# Side-chain replacements in a minibinder against a DUF433 protein

The target is a DUF433 domain-containing protein, and the sequence shown may be only one domain of it. Its site combines loops and helices, with aromatic and aliphatic side chains among polar and charged groups.

Target sequence: MSKDELLARISVDPGVCFGKPCITGHRIWVSLVLDLLAAGWSHREILDNYPGLDDADVLVCIAYGAEMTHTSPGQRPGVASFHQPGPERA

Starting design, a 93-residue minibinder: DHEIIKRIFAKEKIERFLKELSGEEIIKRLKDLANEAIDEFRKATTISDRTKERAIQVLEDFIYDLNMARGNKKAIRILHNLFMRNISEALSN

Predicted starting complex, target first:
Amino acid sequence: MSKDELLARISVDPGVCFGKPCITGHRIWVSLVLDLLAAGWSHREILDNYPGLDDADVLVCIAYGAEMTHTSPGQRPGVASFHQPGPERA
Amino acid sequence: DHEIIKRIFAKEKIERFLKELSGEEIIKRLKDLANEAIDEFRKATTISDRTKERAIQVLEDFIYDLNMARGNKKAIRILHNLFMRNISEALSN
Repeated sequence: MSKDELLARISVDPGVCFGKPCITGHRIWVSLVLDLLAAGWSHREILDNYPGLDDADVLVCIAYGAEMTHTSPGQRPGVASFHQPGPERA
Repeated sequence: DHEIIKRIFAKEKIERFLKELSGEEIIKRLKDLANEAIDEFRKATTISDRTKERAIQVLEDFIYDLNMARGNKKAIRILHNLFMRNISEALSN
């Protein structure tokens, strides 16, 4: 599965999850999954505690976090790929 | 500014839950508190409608995440910390 396909499973929408990254189809914050992983949880432990999620959901959270650290010029893919706020404003 | 949240989710109360209760009991208590907070925001007359909507959305997301969980206490602590961060952000606008 490509990174673009993995990232399609993450929603960043002001009307969903307070605009925080969430797993598409769920109102579960990406940061929750990443914090569990950082606390030493395995994929299986996460899925056992959140059985509504699947392996792809955990992987896309990891992919999202990795893309946040690949900040070459032009920002993370979420900003460049999903939405680049143009000069629209006001 | 955060008085509803500070009162309902008082830090000492939450720490006592984590120390003394099972994960399933903590989830129930946290959902009860979140619903109480939603009711308080709906009744509030000194908070803008936009702020109420943002706060209620974060509270509903918290309840959803609690409902999805199997009650592991370490996971509950992580979720609670994220909720407090997000609710503070929602109220700071």

Binder helices 4 and 5 lie across target F18, I28, W29 and L32, and the loop joining them meets target W41, N49 and Y50. All structures and changes in binding described here are computer predictions, not laboratory measurements. Each variant is made from, and compared with, the best design so far, called the parent.

## 1. R54I

Binder R54, in helix 4, rests against target F18. Its replacement with isoleucine leaves the score essentially unchanged, and the parent stays. I54 also touches F18, as binder N86 now does, suggesting that this contact needs no positive charge.

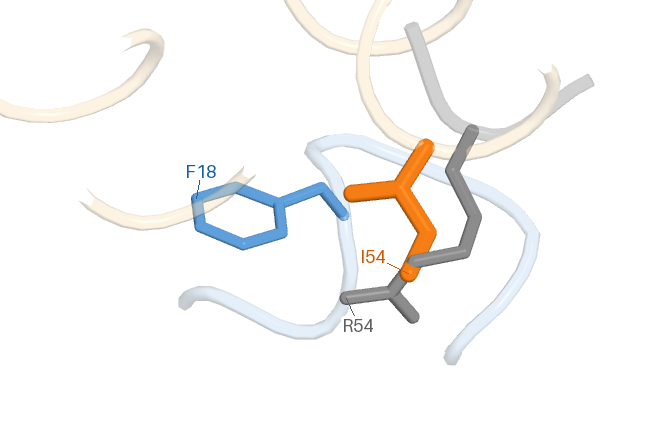
R54I beside target F18, with the old side chain gray, the new one orange and target residues blue. Dashes in these pictures mark polar contacts in a single prediction; some don't hold up in repeat predictions, and the text doesn't count them.

## 2. L82I

In helix 5, binder L82 lies against target W29, S31 and L32. The isoleucine variant is disfavored by the calculation and cannot be placed reliably. Isoleucine matches leucine in size but branches at the β-carbon, next to the backbone, which may fit this surface less well.

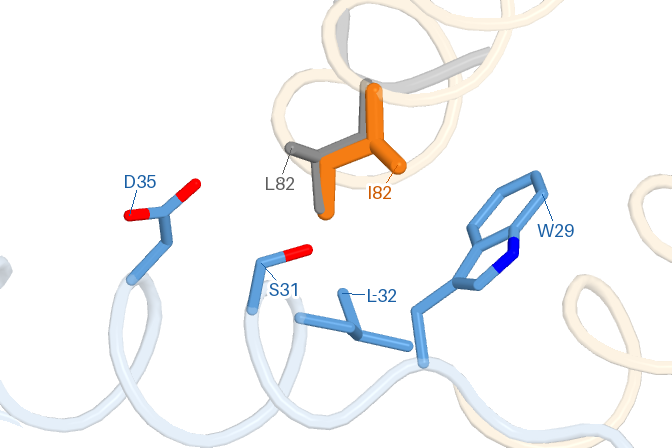
L82I, superposed on the parent's pose, with target W29, S31, L32 and D35.

## 3. Q57H and R70T

Binder Q57, in helix 4, hydrogen-bonds to the backbone of target G15. Binder R70, in the loop, bonds to target N49 and contacts P51. The double replacement is inferior by the score, and its position on the target is uncertain. Lost hydrogen bonding or an altered loop could be responsible, but the replacements cannot be separated.

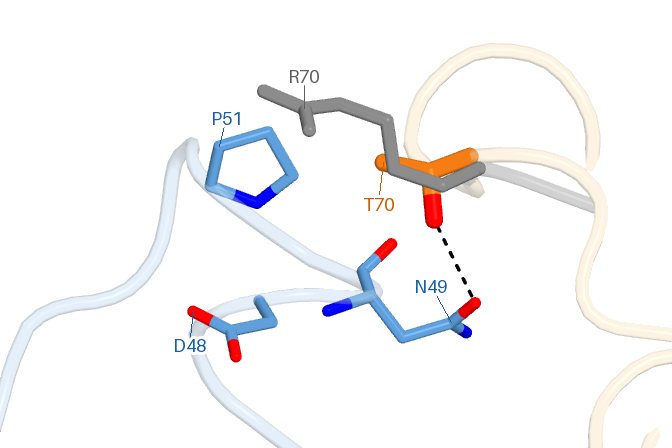
R70T with target D48, N49 and P51.

## 4. R70K

Here lysine alone replaces binder R70, the neighbor of target N49 and P51. The calculation shows no clear preference, so arginine stays. K70 keeps both contacts and the backbone-to-backbone bond with N49, although a further bond to N49 disappears. Either long, flexible, basic side chain appears to serve.

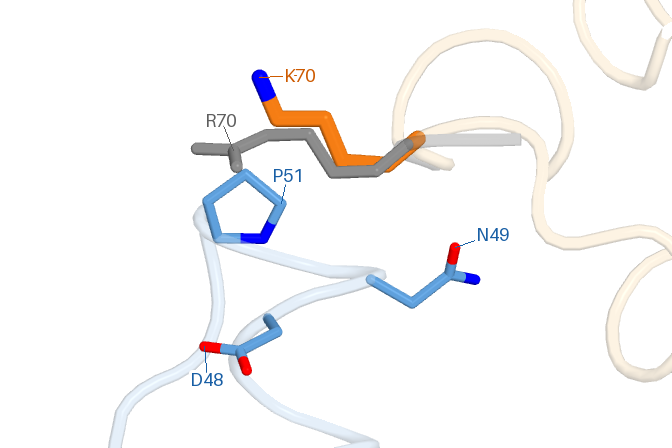
R70K with target D48, N49 and P51.

## 5. D61T

Binder D61, in helix 4, forms a salt bridge with target R27 and lies against C17 and W29. Threonine is favored by the calculation, and this variant becomes the parent. T61 contacts all of these residues without the salt bridge. Elsewhere, binder G71 gains a backbone hydrogen bond to target N49, and binder Q57 trades its bond to target G15 for simple contact. A neutral, methyl-bearing side chain probably suits the nonpolar surroundings of C17 and W29 better than a carboxylate, which is costly to strip of water.

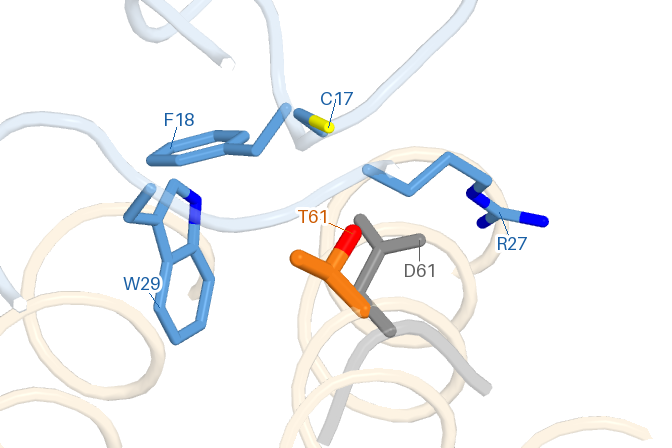
D61T with target C17, F18, R27 and W29.

## 6. Y64L and E89R

In the parent, binder Y64 of helix 4 covers target H26, R27 and I28 and hydrogen-bonds to the G25 backbone. Binder E89 of helix 5 touches target F18 and forms a salt bridge with K20. Together the replacements are strongly disfavored, and no dependable arrangement emerges. Leucine lacks the ring and hydroxyl, while arginine would bring like charge toward K20; either could contribute.

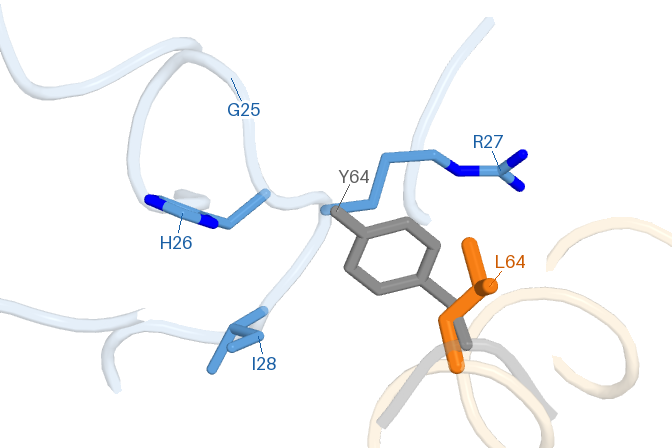
Y64L, superposed on the parent's pose, with target G25, H26, R27 and I28.

## 7. L79I and A90I

Both positions lie in binder helix 5, L79 against target W29 and L32, and A90 against target F18. By the score, the variant is far inferior, and its placement is unresolved. Both positions remain hydrophobic, so shape may be the difficulty, through β-branching at 79, added bulk at 90, or both.

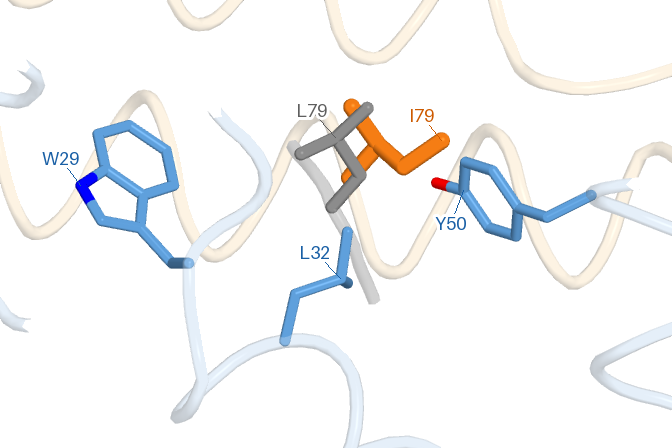
L79I with target W29, L32 and Y50.

## 8. L82T

Threonine replaces binder L82, which sits on target W29, S31 and L32. The calculation strongly disfavors the change. T82 retains these neighbors and hydrogen-bonds to target D35. Binder R85 also gains a salt bridge with D35 and binder F83 reaches target W29, while binder G71 loses its bond to target N49. The added contacts do not explain the result. Since isoleucine is also disfavored here, leucine's shape probably fits better than a β-branched one.

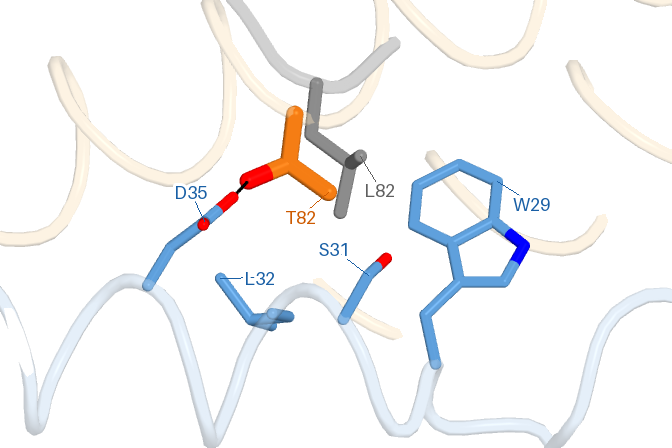
L82T with target W29, S31, L32 and D35.

## 9. A75Q

Binder A75, early in helix 5, sets its methyl group against target W41. With glutamine, the variant is far inferior by the score and has no well-defined place on the target. The helix may approach W41 too closely to admit a longer, polar side chain.

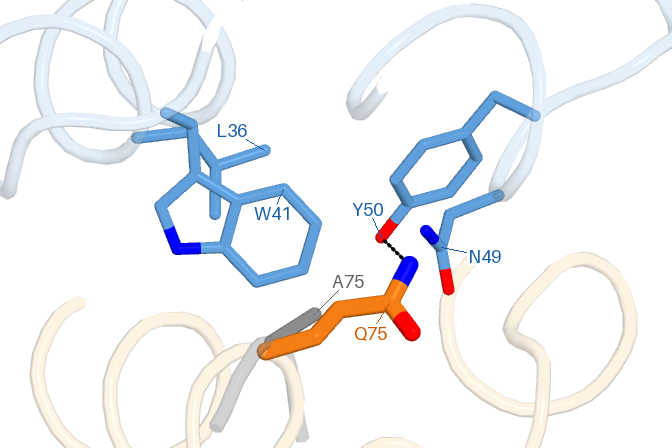
A75Q with target L36, W41, N49 and Y50.

## 10. R70W

Tryptophan replaces binder R70, whose backbone bonds to that of target N49 beside P51. This variant is heavily disfavored, and its docking is uncertain. Given that lysine is tolerated, the rigid ring or the loss of positive charge may unsettle this loop contact.

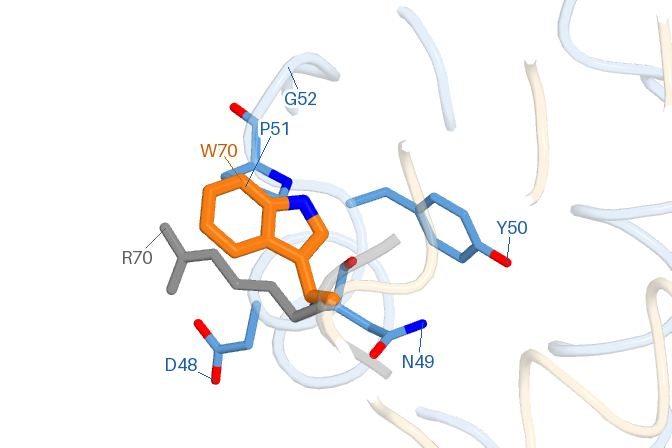
R70W, superposed on the parent's pose, with target D48, N49, Y50, P51 and G52.

## 11. F62Y and D65L

In helix 4, binder F62 only grazes target W29, while binder D65 contacts target I28 and L32. The variant scores about level with the parent and is not carried forward. Y62 remains marginal, L65 adds contact with W29, and binder Y64 bonds to target H26. However, binder T61, G71 and L79 lose their links to target C17, N49 and W29, respectively. The gains and losses may cancel.

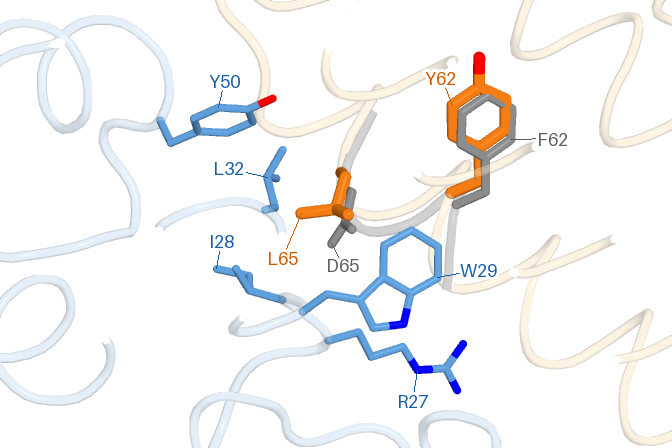
D65L and F62Y with target R27, I28, W29, L32 and Y50.

## 12. R54I and A75N

These replacements affect binder R54, against target F18, and binder A75, against target W41. The pair proves far inferior by the score, leaving the complex poorly defined. R54I alone makes little difference in the starting design, so A75N is the likelier cause. As with glutamine, a larger polar group may not fit beside W41.

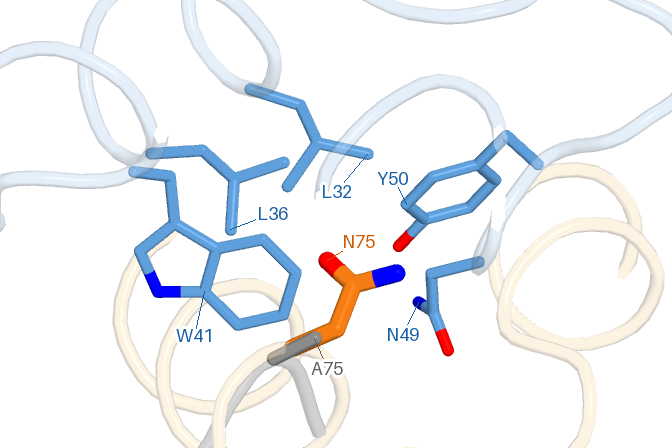
A75N, superposed on the parent's pose, with target L32, L36, W41, N49 and Y50.

## 13. K74M

Binder K74, in helix 5, makes only glancing contact with target W41. Methionine is strongly disfavored by the calculation, which yields no reliable placement. So slight a contact does not account for so large an effect.

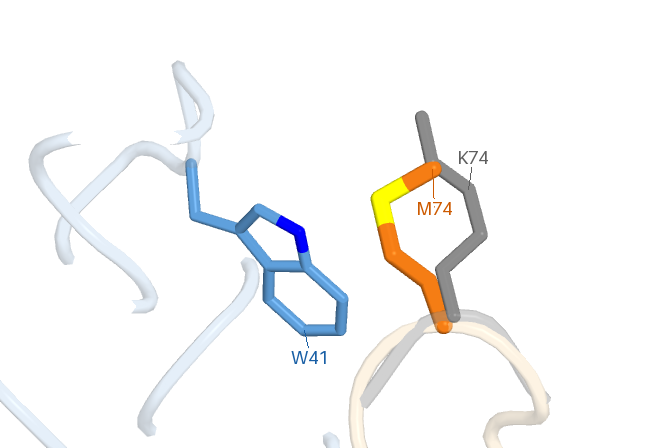
K74M, superposed on the parent's pose, with target W41.

## 14. A69S and N86I

Binder A69, in the loop, touches target Y50, and binder N86, in helix 5, touches target W29. The variant is far superior by the score and becomes the parent. S69 keeps the Y50 contact and adds a hydrogen bond to target N49. I86 spans target F18, K20 and W29, while binder Q57 and E89 lose contact with F18. A small hydroxyl plausibly suits the N49 amide, and an aliphatic group the aromatic rings, but neither replacement can be credited alone.

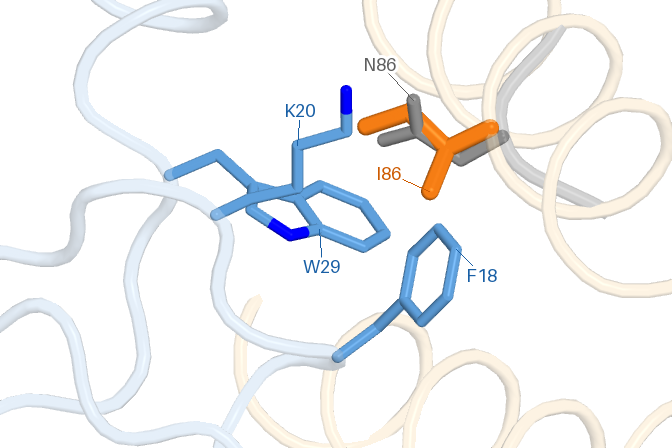
N86I with target F18, K20 and W29.

## 15. D65N

Asparagine replaces binder D65, which lies against target I28 and L32 in helix 4. The calculation favors this variant, making it the parent. N65 hydrogen-bonds to the backbone of target R27 and W29 and contacts I28 and W29. Binder V58 and F62 gain contact with target C17 and W29, respectively, and binder R85 forms a salt bridge with target D35. Unlike aspartate, the amide can donate hydrogen bonds as well as accept them. Leucine, in its paired variant, brings no net gain, so this backbone pairing probably matters beyond the removal of charge.

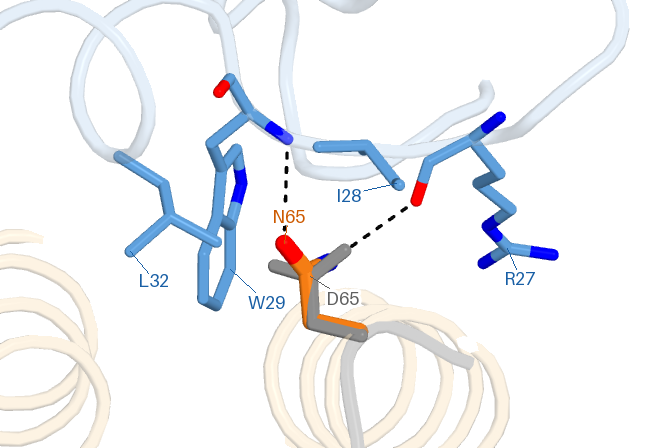
D65N with target R27, I28, W29 and L32.

## 16. Q57W and M68L

In helix 4, binder Q57 touches target G15 and bonds to the G15 and F18 backbone, while binder M68 reaches target H26, I28, Y50 and G52. The variant is inferior by the score, and the parent stays. W57 instead contacts target V16, C22 and R27, with a backbone hydrogen bond to R27, and L68 retains only I28 and Y50. Binder V58 and A90 lose target F18, and binder T61 loses target C17. The bulky ring may shift the helices, or leucine may lack methionine's reach.

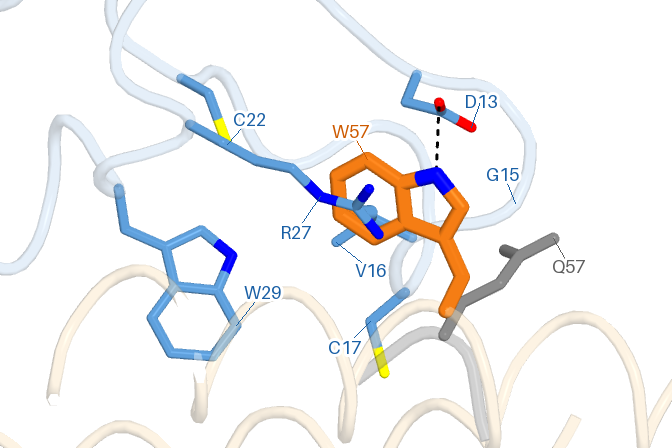
Q57W with target D13, G15, V16, C17, C22, R27 and W29.

## 17. L79F

Phenylalanine replaces binder L79, the helix 5 neighbor of target W29 and L32. The change is disfavored by the calculation. F79 keeps both contacts, but helix 4 loses some: the Q57 bond to the target F18 backbone, the V58 contact with target C17, and the E60 salt bridge with target R27. The ring may disturb the seating of the binder, and a need for leucine's shape would also fit the earlier L79I pair.

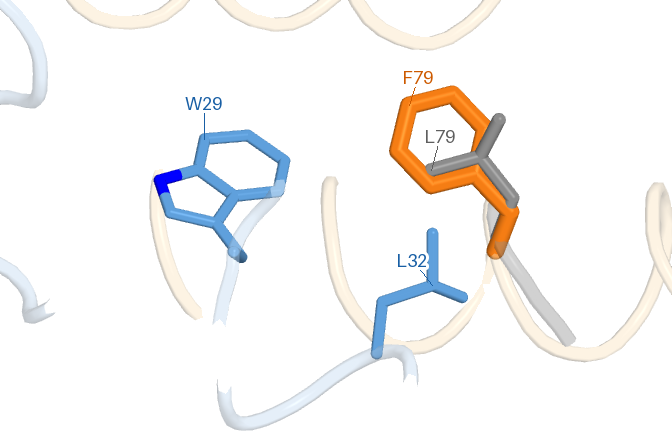
L79F with target W29 and L32.

## Final design and requirements of the site

The best design is variant 15, which carries D61T, D65N, A69S and N86I. It is far superior to the starting design by the score, and its interface is predicted with confidence.

Final sequence: DHEIIKRIFAKEKIERFLKELSGEEIIKRLKDLANEAIDEFRKATTISDRTKERAIQVLETFIYNLNMSRGNKKAIRILHNLFMRIISEALSN

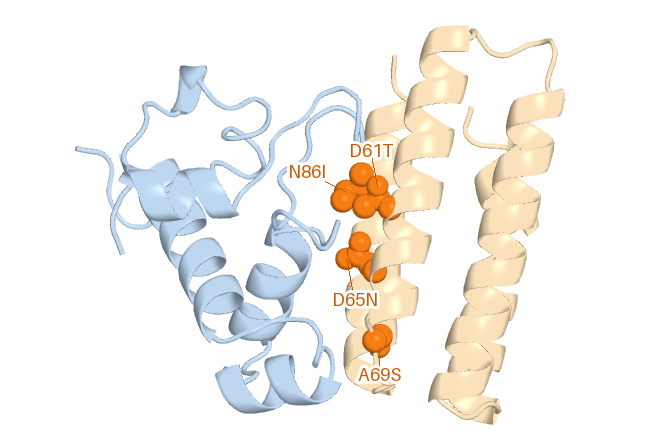
The final complex, with the target pale blue, the binder pale orange and side chains that differ from the start as orange spheres.

The predictions favor a closely fitted nonpolar surface over target F18, W29 and L32, supplied by binder V58, L79, L82 and I86. Along the target loop they favor neutral polar residues over aspartate: threonine at binder 61, and asparagine at 65 to pair with the backbone. Binder Q57, Y64 and M68 line this region and E89 pairs with target K20, although these positions are changed only in pairs.

Near target W41 and N49, the predictions favor alanine at binder 75, lysine at 74, arginine or lysine at 70, and serine at 69, whose support, like that of I86, comes from their joint replacement. They argue against β-branching at 82, an aromatic ring at 70 or 79, methionine at 74, and larger polar side chains at 75.